Designing a minibinder for a bacterial benzoquinol methylase

How can a small protein cover an oily surface that has charges at its rim? The target, 2-polyprenyl-3-methyl-5-hydroxy-6-methoxy-1,4-benzoquinol methylase, presents a hydrophobic loop and helix bordered by lysines. Covering them hides nonpolar atoms from water, but any polar group buried alongside needs a partner. All structures and outcomes here are computed, and none is measured.

Target sequence: MNCKKVAPFLGMDKKKPLYYKNIRMKTDTCLHEQIVDYINKISGNKKLKILDWGCGEGALAQRLFDLGHDVIGVDIDAKNFKAECEFFQLDFNNKNEVEKFINKNYKFDLILGIEVIEHVKSPYEYLDYIYRLCQKDTIVIVSTPNIASWWGRFWFLLTGELWGFSYDSWDDPGHINPISEIEMRRILEEKNFELLDIWEGGKLPIVWFYNIKRFFISLFMLPFQIIMKGRKKGWVLVYVFKKGKKD

Starting binder, 63 residues: DDDSYIGILKIYFTKLDDGTIIIKIKAYDKDDKELYDITMIFKKNSLIIIMKEGDDTYIYKAN

Folding the sequences together gives this model.
Amino acid sequence: MNCKKVAPFLGMDKKKPLYYKNIRMKTDTCLHEQIVDYINKISGNKKLKILDWGCGEGALAQRLFDLGHDVIGVDIDAKNFKAECEFFQLDFNNKNEVEKFINKNYKFDLILGIEVIEHVKSPYEYLDYIYRLCQKDTIVIVSTPNIASWWGRFWFLLTGELWGFSYDSWDDPGHINPISEIEMRRILEEKNFELLDIWEGGKLPIVWFYNIKRFFISLFMLPFQIIMKGRKKGWVLVYVFKKGKKD
Amino acid sequence: DDDSYIGILKIYFTKLDDGTIIIKIKAYDKDDKELYDITMIFKKNSLIIIMKEGDDTYIYKAN
């Protein structure tokens, strides 16, 4: 995995937009690569029917399409969608539009909600729609920012704010719903999902060499990282689940 | 990958006669595998940081 090659070094001043082909990736470093590696692990070279539920401009959808999968992308922003796969414009807040899509009765092997749920008004409703789109054996992969990362805990300790969910983040990039691991696990249980796996996505280094300030903060935080409990190591938490047995 | 997380820190301080301060931090996982070897050299008007992580070496120099 080439995640380390894209991490910023000390003295680099620019945020680089990341692209897959000509399509912007609006995610943490390495997240799309890590998701694809996971899919390859579970697919065993089989062609899958994949729903990208909130696909954005289509970078992940295009990557999966190029690997030979049958991909459907769904997003509200049709103007900026650039992938070659099938696309439906859909407003998740418009229940009639969602009902029409569900009534197409597609059978999906895999449903992806990568960095979407933090943008919706109702995470509960978003997961309800996913449940209704699932077959018995459909695997769902949902990711959202890890508000309990070691950097996030440091930031909250100093500022009282959750990293990535500032006042201005509400408007750009549209982060309105910070979701803890405990909250996600409770919602999945209540919605009759069976949680299969949780792993830490994105590249959050133990020593963050982004700039000199963050380097020294990283050094200060090293002893605390040793004693911290929970999933502290990734920028993102990735949840893998399916429908529960009581169906 | 999931098993390789920091568990032990060793910190070394050296002060040279000319006032140079060298701080070395070695970080290991619980199985004594070295994760980081960081050397910081503080001189009157300069800072050098050398960080080794696996086969990668990162060097920062400030005047």

Mutations are always in the binder, and residues numbered above 200 belong to the target. Each candidate is made from the baseline, the best design so far, and compared with it.

1. Problem: What is the expected binding outcome of Ala27Leu/Leu35Thr? Solution: Probably improved binding. On strand 2, Ala27 has no steady target contact, whereas the longer Leu27 reaches Ile206 and Leu222. Binder Asp29 gains a salt bridge to Lys233, while Ile6 and Leu9 let go of Leu222. Position 35 makes no lasting contact either way, so the added hydrophobic packing is the likelier cause, though it is not isolated. Both mutations enter the baseline.

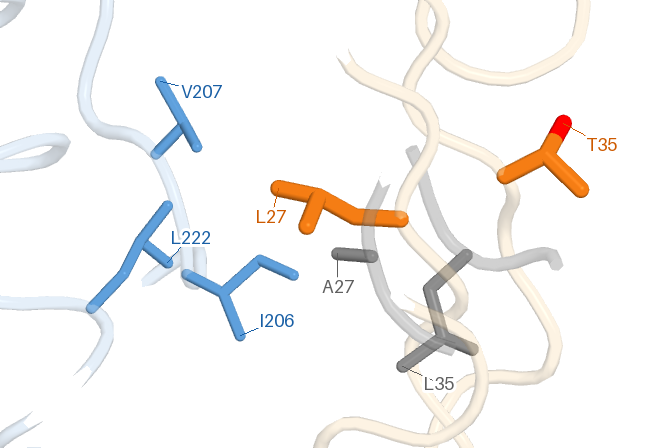
Ala27Leu/Leu35Thr near target Ile206, Val207 and Leu222, with old side chains gray, new ones orange and target residues blue. Dashes in these pictures mark polar contacts in a single prediction; some don't hold up in repeat predictions, and the text doesn't count them.

2. Problem: Is Ser4Asn/Tyr58Lys predicted to make the binder stickier? Solution: No, far less sticky. In the baseline, loop residue Ser4 grazes Ile226, and Tyr58 on strand 5 rests against Phe209. The candidate has no reliable bound structure, so neither mutation can be singled out. The baseline stays.

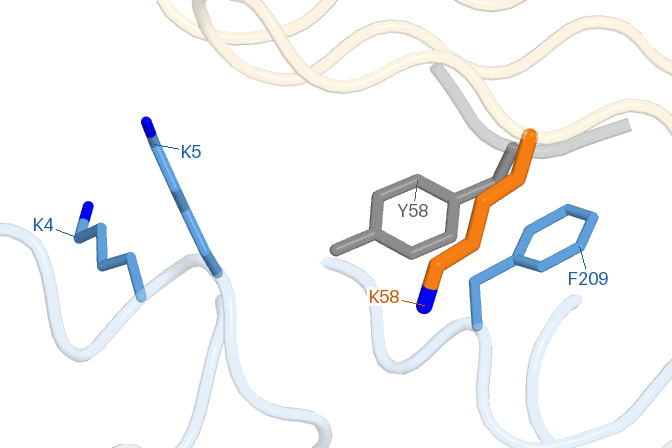
Tyr58Lys laid onto the baseline pose, near target Lys4, Lys5 and Phe209.

3. Problem: Assess whether Ile25Val/Ile49Met damages predicted binding. Solution: It does, severely. Ile25 on strand 2 has no steady target contact, but Ile49 on strand 4 nestles among Phe209, Ile212, Phe215 and Phe216. Longer, more flexible methionine may fit that cluster poorly, although no dependable pose emerges to show it. The pair is dropped.

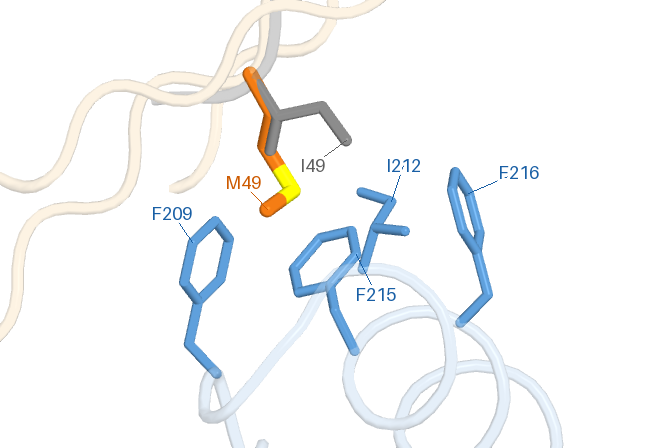
Ile49Met laid onto the baseline pose, among target Phe209, Ile212, Phe215 and Phe216.

4. Problem: Is Tyr36Glu/Ile49His a predicted improvement over the baseline? Solution: No, it is a long step backward, with no credible pose. Tyr36 on strand 3 covers Pro205, Ile206 and Val207. Glutamate would bring a charge to that nonpolar stretch, and histidine a polar ring to the cluster around position 49. Either could be costly, and neither is kept.

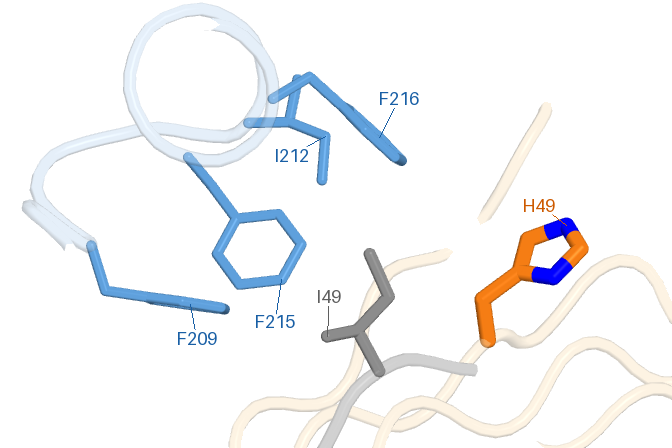
Ile49His laid onto the baseline pose, among target Phe209, Ile212, Phe215 and Phe216.

5. Problem: Is Asp56Gln/Tyr58Glu expected to bind more tightly or more loosely? Solution: Much more loosely, and its placement is uncertain. On strand 5, Asp56 brushes the target's Lys4 and Lys5, so glutamine may forfeit a weak attraction. Glutamate replaces the ring against Phe209 with a negative charge, plausibly a poor neighbor for it. The baseline holds.

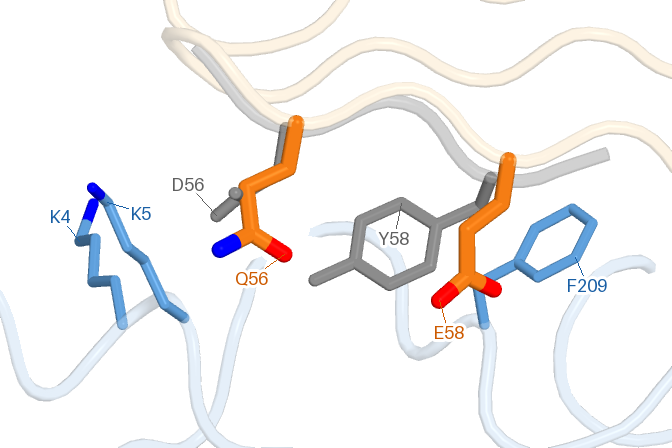
Asp56Gln/Tyr58Glu laid onto the baseline pose, near target Lys4, Lys5 and Phe209.

6. Problem: What is the expected binding outcome of Leu27Phe/Tyr36Ser? Solution: Probably greatly diminished binding. Both original residues touch Ile206. Phenylalanine may crowd the space Leu27 fills beside Leu222, while serine is too small to replace tyrosine's cover of Pro205 through Val207. With no trustworthy pose, both ideas remain inferences. The candidate is set aside.

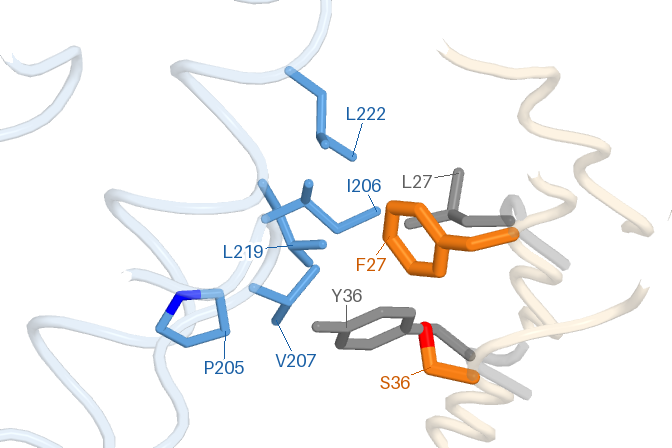
Leu27Phe/Tyr36Ser laid onto the baseline pose, near target Pro205, Ile206, Val207 and Leu222.

7. Problem: Does Tyr5Leu/Leu27Phe make the binder stickier in the model? Solution: No, far less sticky, and no convincing complex forms. Loop residue Tyr5 lies against Ile206, Lys232 and Lys233 and hydrogen-bonds to Gln225. Leucine has neither its ring nor its hydroxyl. Phe27 also appears in the previous candidate, so it may share the blame. Neither mutation goes forward.

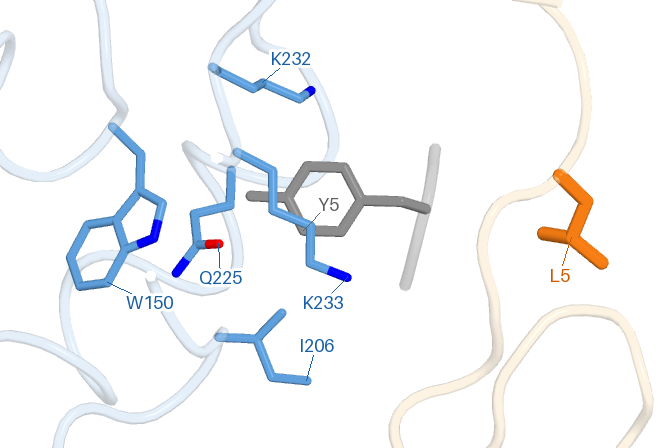
Tyr5Leu laid onto the baseline pose, near target Ile206, Gln225, Lys232 and Lys233.

8. Problem: Assess whether Leu9Ile/Tyr60Met damages predicted binding. Solution: It does not; binding is about the same. On strand 1, Ile9 reaches Leu222, which Leu9 does not steadily touch. On strand 5, Met60 keeps tyrosine's contacts with Phe209 and Ile212 and adds Asn211 and Phe215. However, the binder shifts: Leu27 and Asp29 leave Ile206, and Asp29 loses its salt bridge to Lys233. Gains and losses seem to cancel, and the baseline is unchanged.

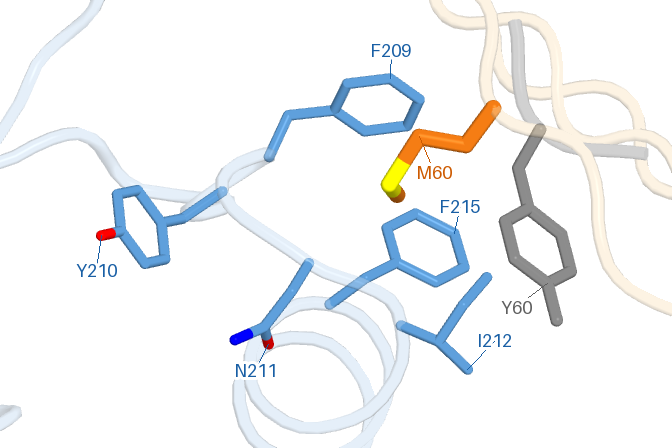
Tyr60Met beside target Phe209, Asn211, Ile212 and Phe215.

9. Problem: Is Asp31Ser/Ile49Val a predicted improvement over the baseline? Solution: Yes, an improvement. Loop position 31 only skims Lys233 before and after. Val49 retains Phe209, Ile212 and Phe215 but gives up Phe216, which binder Leu47 picks up. Met51 gains Phe215, while Asp32 loses a salt bridge to Lys203. Valine keeps isoleucine's branched, nonpolar character and may give its neighbors room to settle, though Ser31 could also contribute. Both join the baseline.

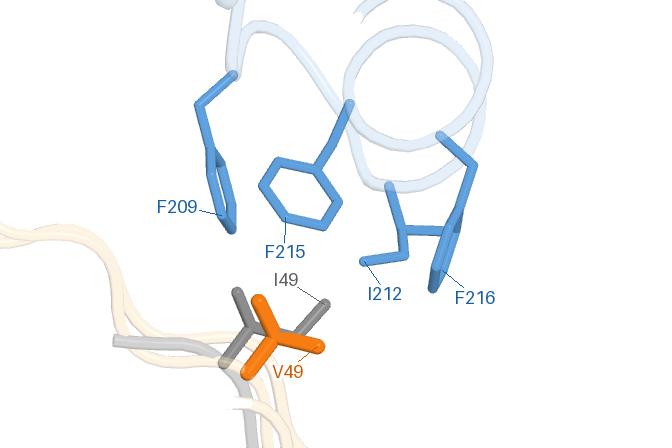
Ile49Val among target Phe209, Ile212, Phe215 and Phe216.

10. Problem: Is Asn45Asp/Tyr58Lys expected to bind more tightly or more loosely? Solution: Far more loosely. Loop position 45 has no steady target contact as either residue, Lys58 leans on Phe209 as tyrosine does, and binder Ile6 gains Leu222. These contacts do not explain the drop. The pair is not retained.

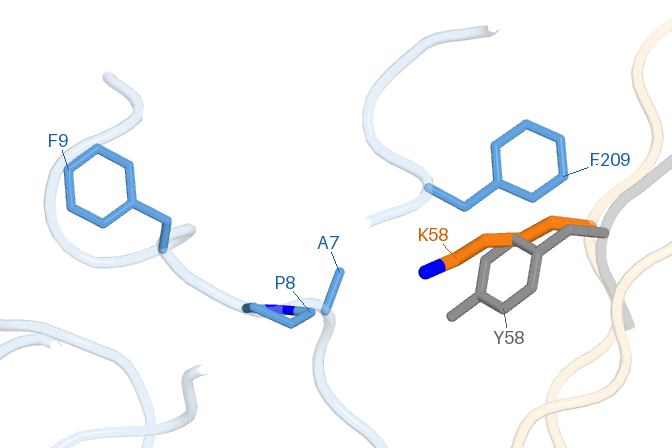
Tyr58Lys near target Ala7, Pro8, Phe9 and Phe209.

11. Problem: What is the expected binding outcome of Asp1Tyr/Met40Phe? Solution: Probably greatly diminished binding, with no well-defined pose. Asp1, at the chain's tip, makes no lasting target contact. Met40 on strand 3 meets Phe215, Phe216 and Leu219, and a rigid ring may follow that helical surface less well than a flexible chain. The baseline stands.

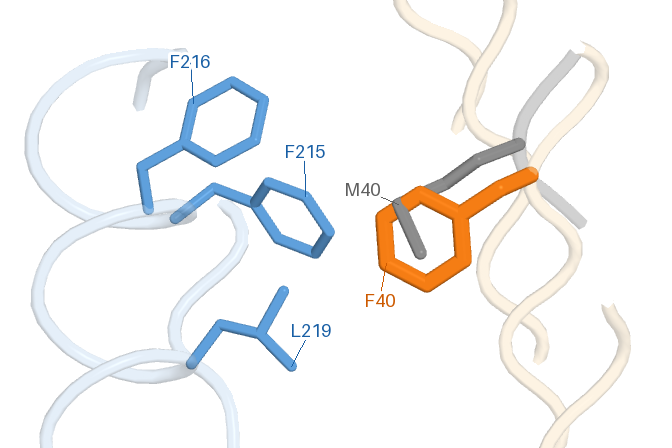
Met40Phe beside target Phe215, Phe216 and Leu219.

12. Problem: Is Ile6Met/Tyr36Trp predicted to make the binder stickier? Solution: No, much less sticky. Ile6 on strand 1 touches Ile206 and Gln225, and Tyr36 touches Ile206 and Val207. Both replacements are hydrophobic but differently shaped, suggesting that oiliness alone is not enough around Ile206. No reliable pose confirms this, and both are discarded.

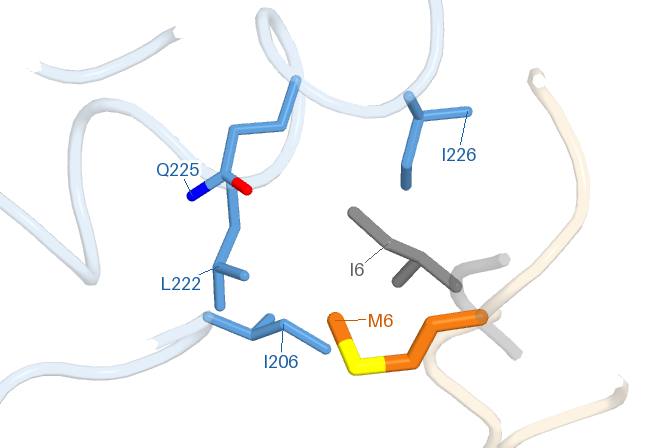
Ile6Met near target Ile206, Leu222, Gln225 and Ile226.

13. Problem: Assess whether Ile38Arg/Met51Phe damages predicted binding. Solution: It does; binding suffers badly and the pose is unresolved. Ile38 on strand 3 and Met51 on strand 4 both contact Val207 and Phe215, with Met51 also reaching Phe209. Arginine could bury a charge there, and phenylalanine could overfill the space. The baseline is kept.

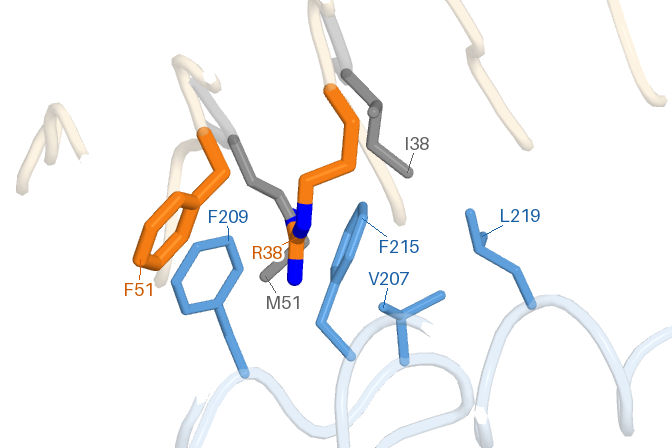
Ile38Arg/Met51Phe laid onto the baseline pose, near target Val207, Phe209, Phe215 and Leu219.

14. Problem: Is Tyr36Leu/Glu53Arg a predicted improvement over the baseline? Solution: No, a large step backward, without a dependable pose. Leucine stays nonpolar but lacks tyrosine's flat face for Ile206 and Val207. On strand 4, Glu53 only grazes Pro205, and arginine reverses its charge at a lysine-bordered site. Either may hurt, so the candidate offers no single culprit. It is dropped.

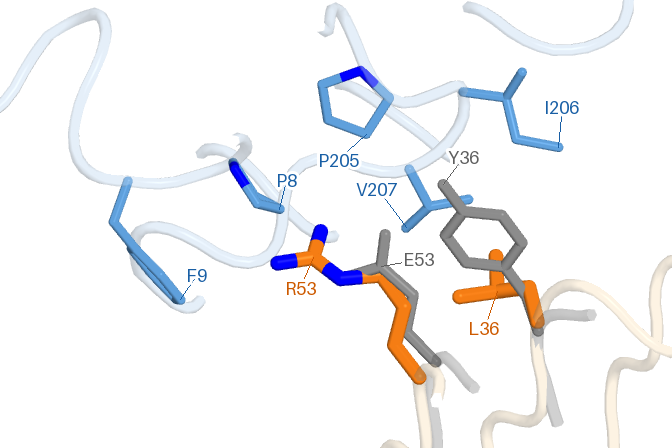
Tyr36Leu/Glu53Arg laid onto the baseline pose, near target Pro205, Ile206 and Val207.

15. Problem: Is Glu53Val/Tyr58Lys expected to bind more tightly or more loosely? Solution: Much more tightly. Lys58 keeps the contact with Phe209 and adds hydrogen bonds to the backbone of Phe209 and Tyr210, as suits a long chain with a donor at its tip. Val53 makes no steady target contact. Binder Glu34 gains a salt bridge to Lys203 and Ser31 settles against Lys233, while Met51 loses Phe215. Since Lys58 fares poorly in candidates 2 and 10, its value appears to depend on context. Perhaps removing the negative charge of Glu53 frees it to reach the target's backbone. Both mutations are kept.

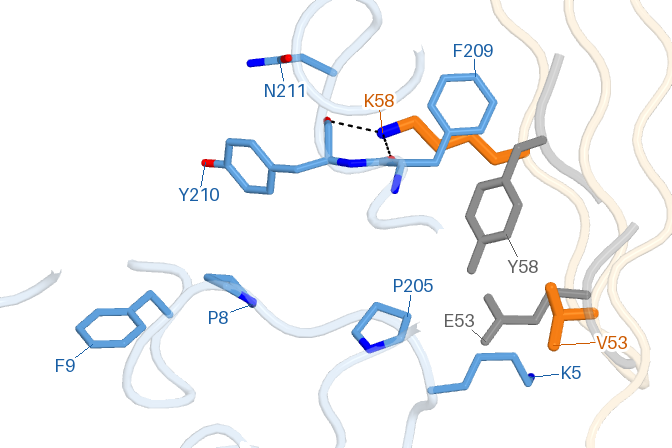
Glu53Val/Tyr58Lys near target Pro205, Phe209, Tyr210 and Asn211.

Candidate 15 is the best design overall. It carries Ala27Leu/Asp31Ser/Leu35Thr/Ile49Val/Glu53Val/Tyr58Lys, has a confidently modelled interface, and is predicted to bind far better than the start.

Final binder: DDDSYIGILKIYFTKLDDGTIIIKIKLYDKSDKETYDITMIFKKNSLIVIMKVGDDTKIYKAN

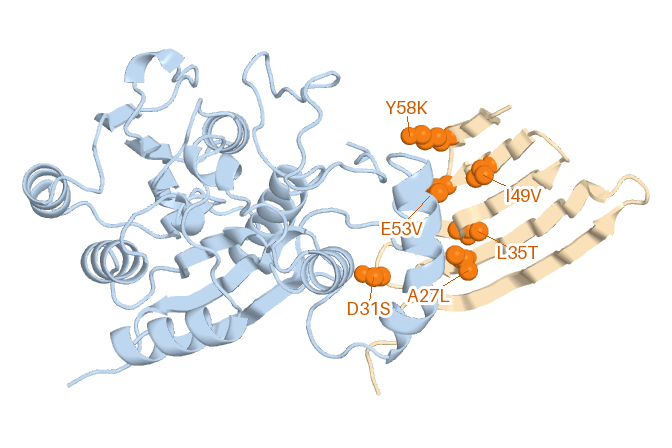
The whole final complex, with the target pale blue, the binder pale orange and side chains that differ from the start as orange spheres.

For this target, the predictions favor a closely fitted hydrophobic center. Binder Tyr5, Ile6, Leu27 and Tyr36 surround Ile206, with the tyrosines also hydrogen-bonding to Gln225 and the Ile206 backbone, respectively. The surface from Val207 to Leu219 suits aliphatic side chains at binder positions 38, 40, 47 and 51, compact valine at 49, and tyrosine or possibly methionine at 60. At the rim, acidic Asp3, Asp29, Asp32 and Glu34 pair with the target's lysines, and Lys58 is favored when accompanied by Val53.

The predictions argue against replacing Tyr5 or Tyr36, putting larger rings at 27, 40 or 51, and placing charged or polar groups at 38 or 49. Methionine at 6 or 49, glutamate at 58 and arginine at 53 are also suspect. Every mutation comes paired with another, so these preferences are inferences about combinations.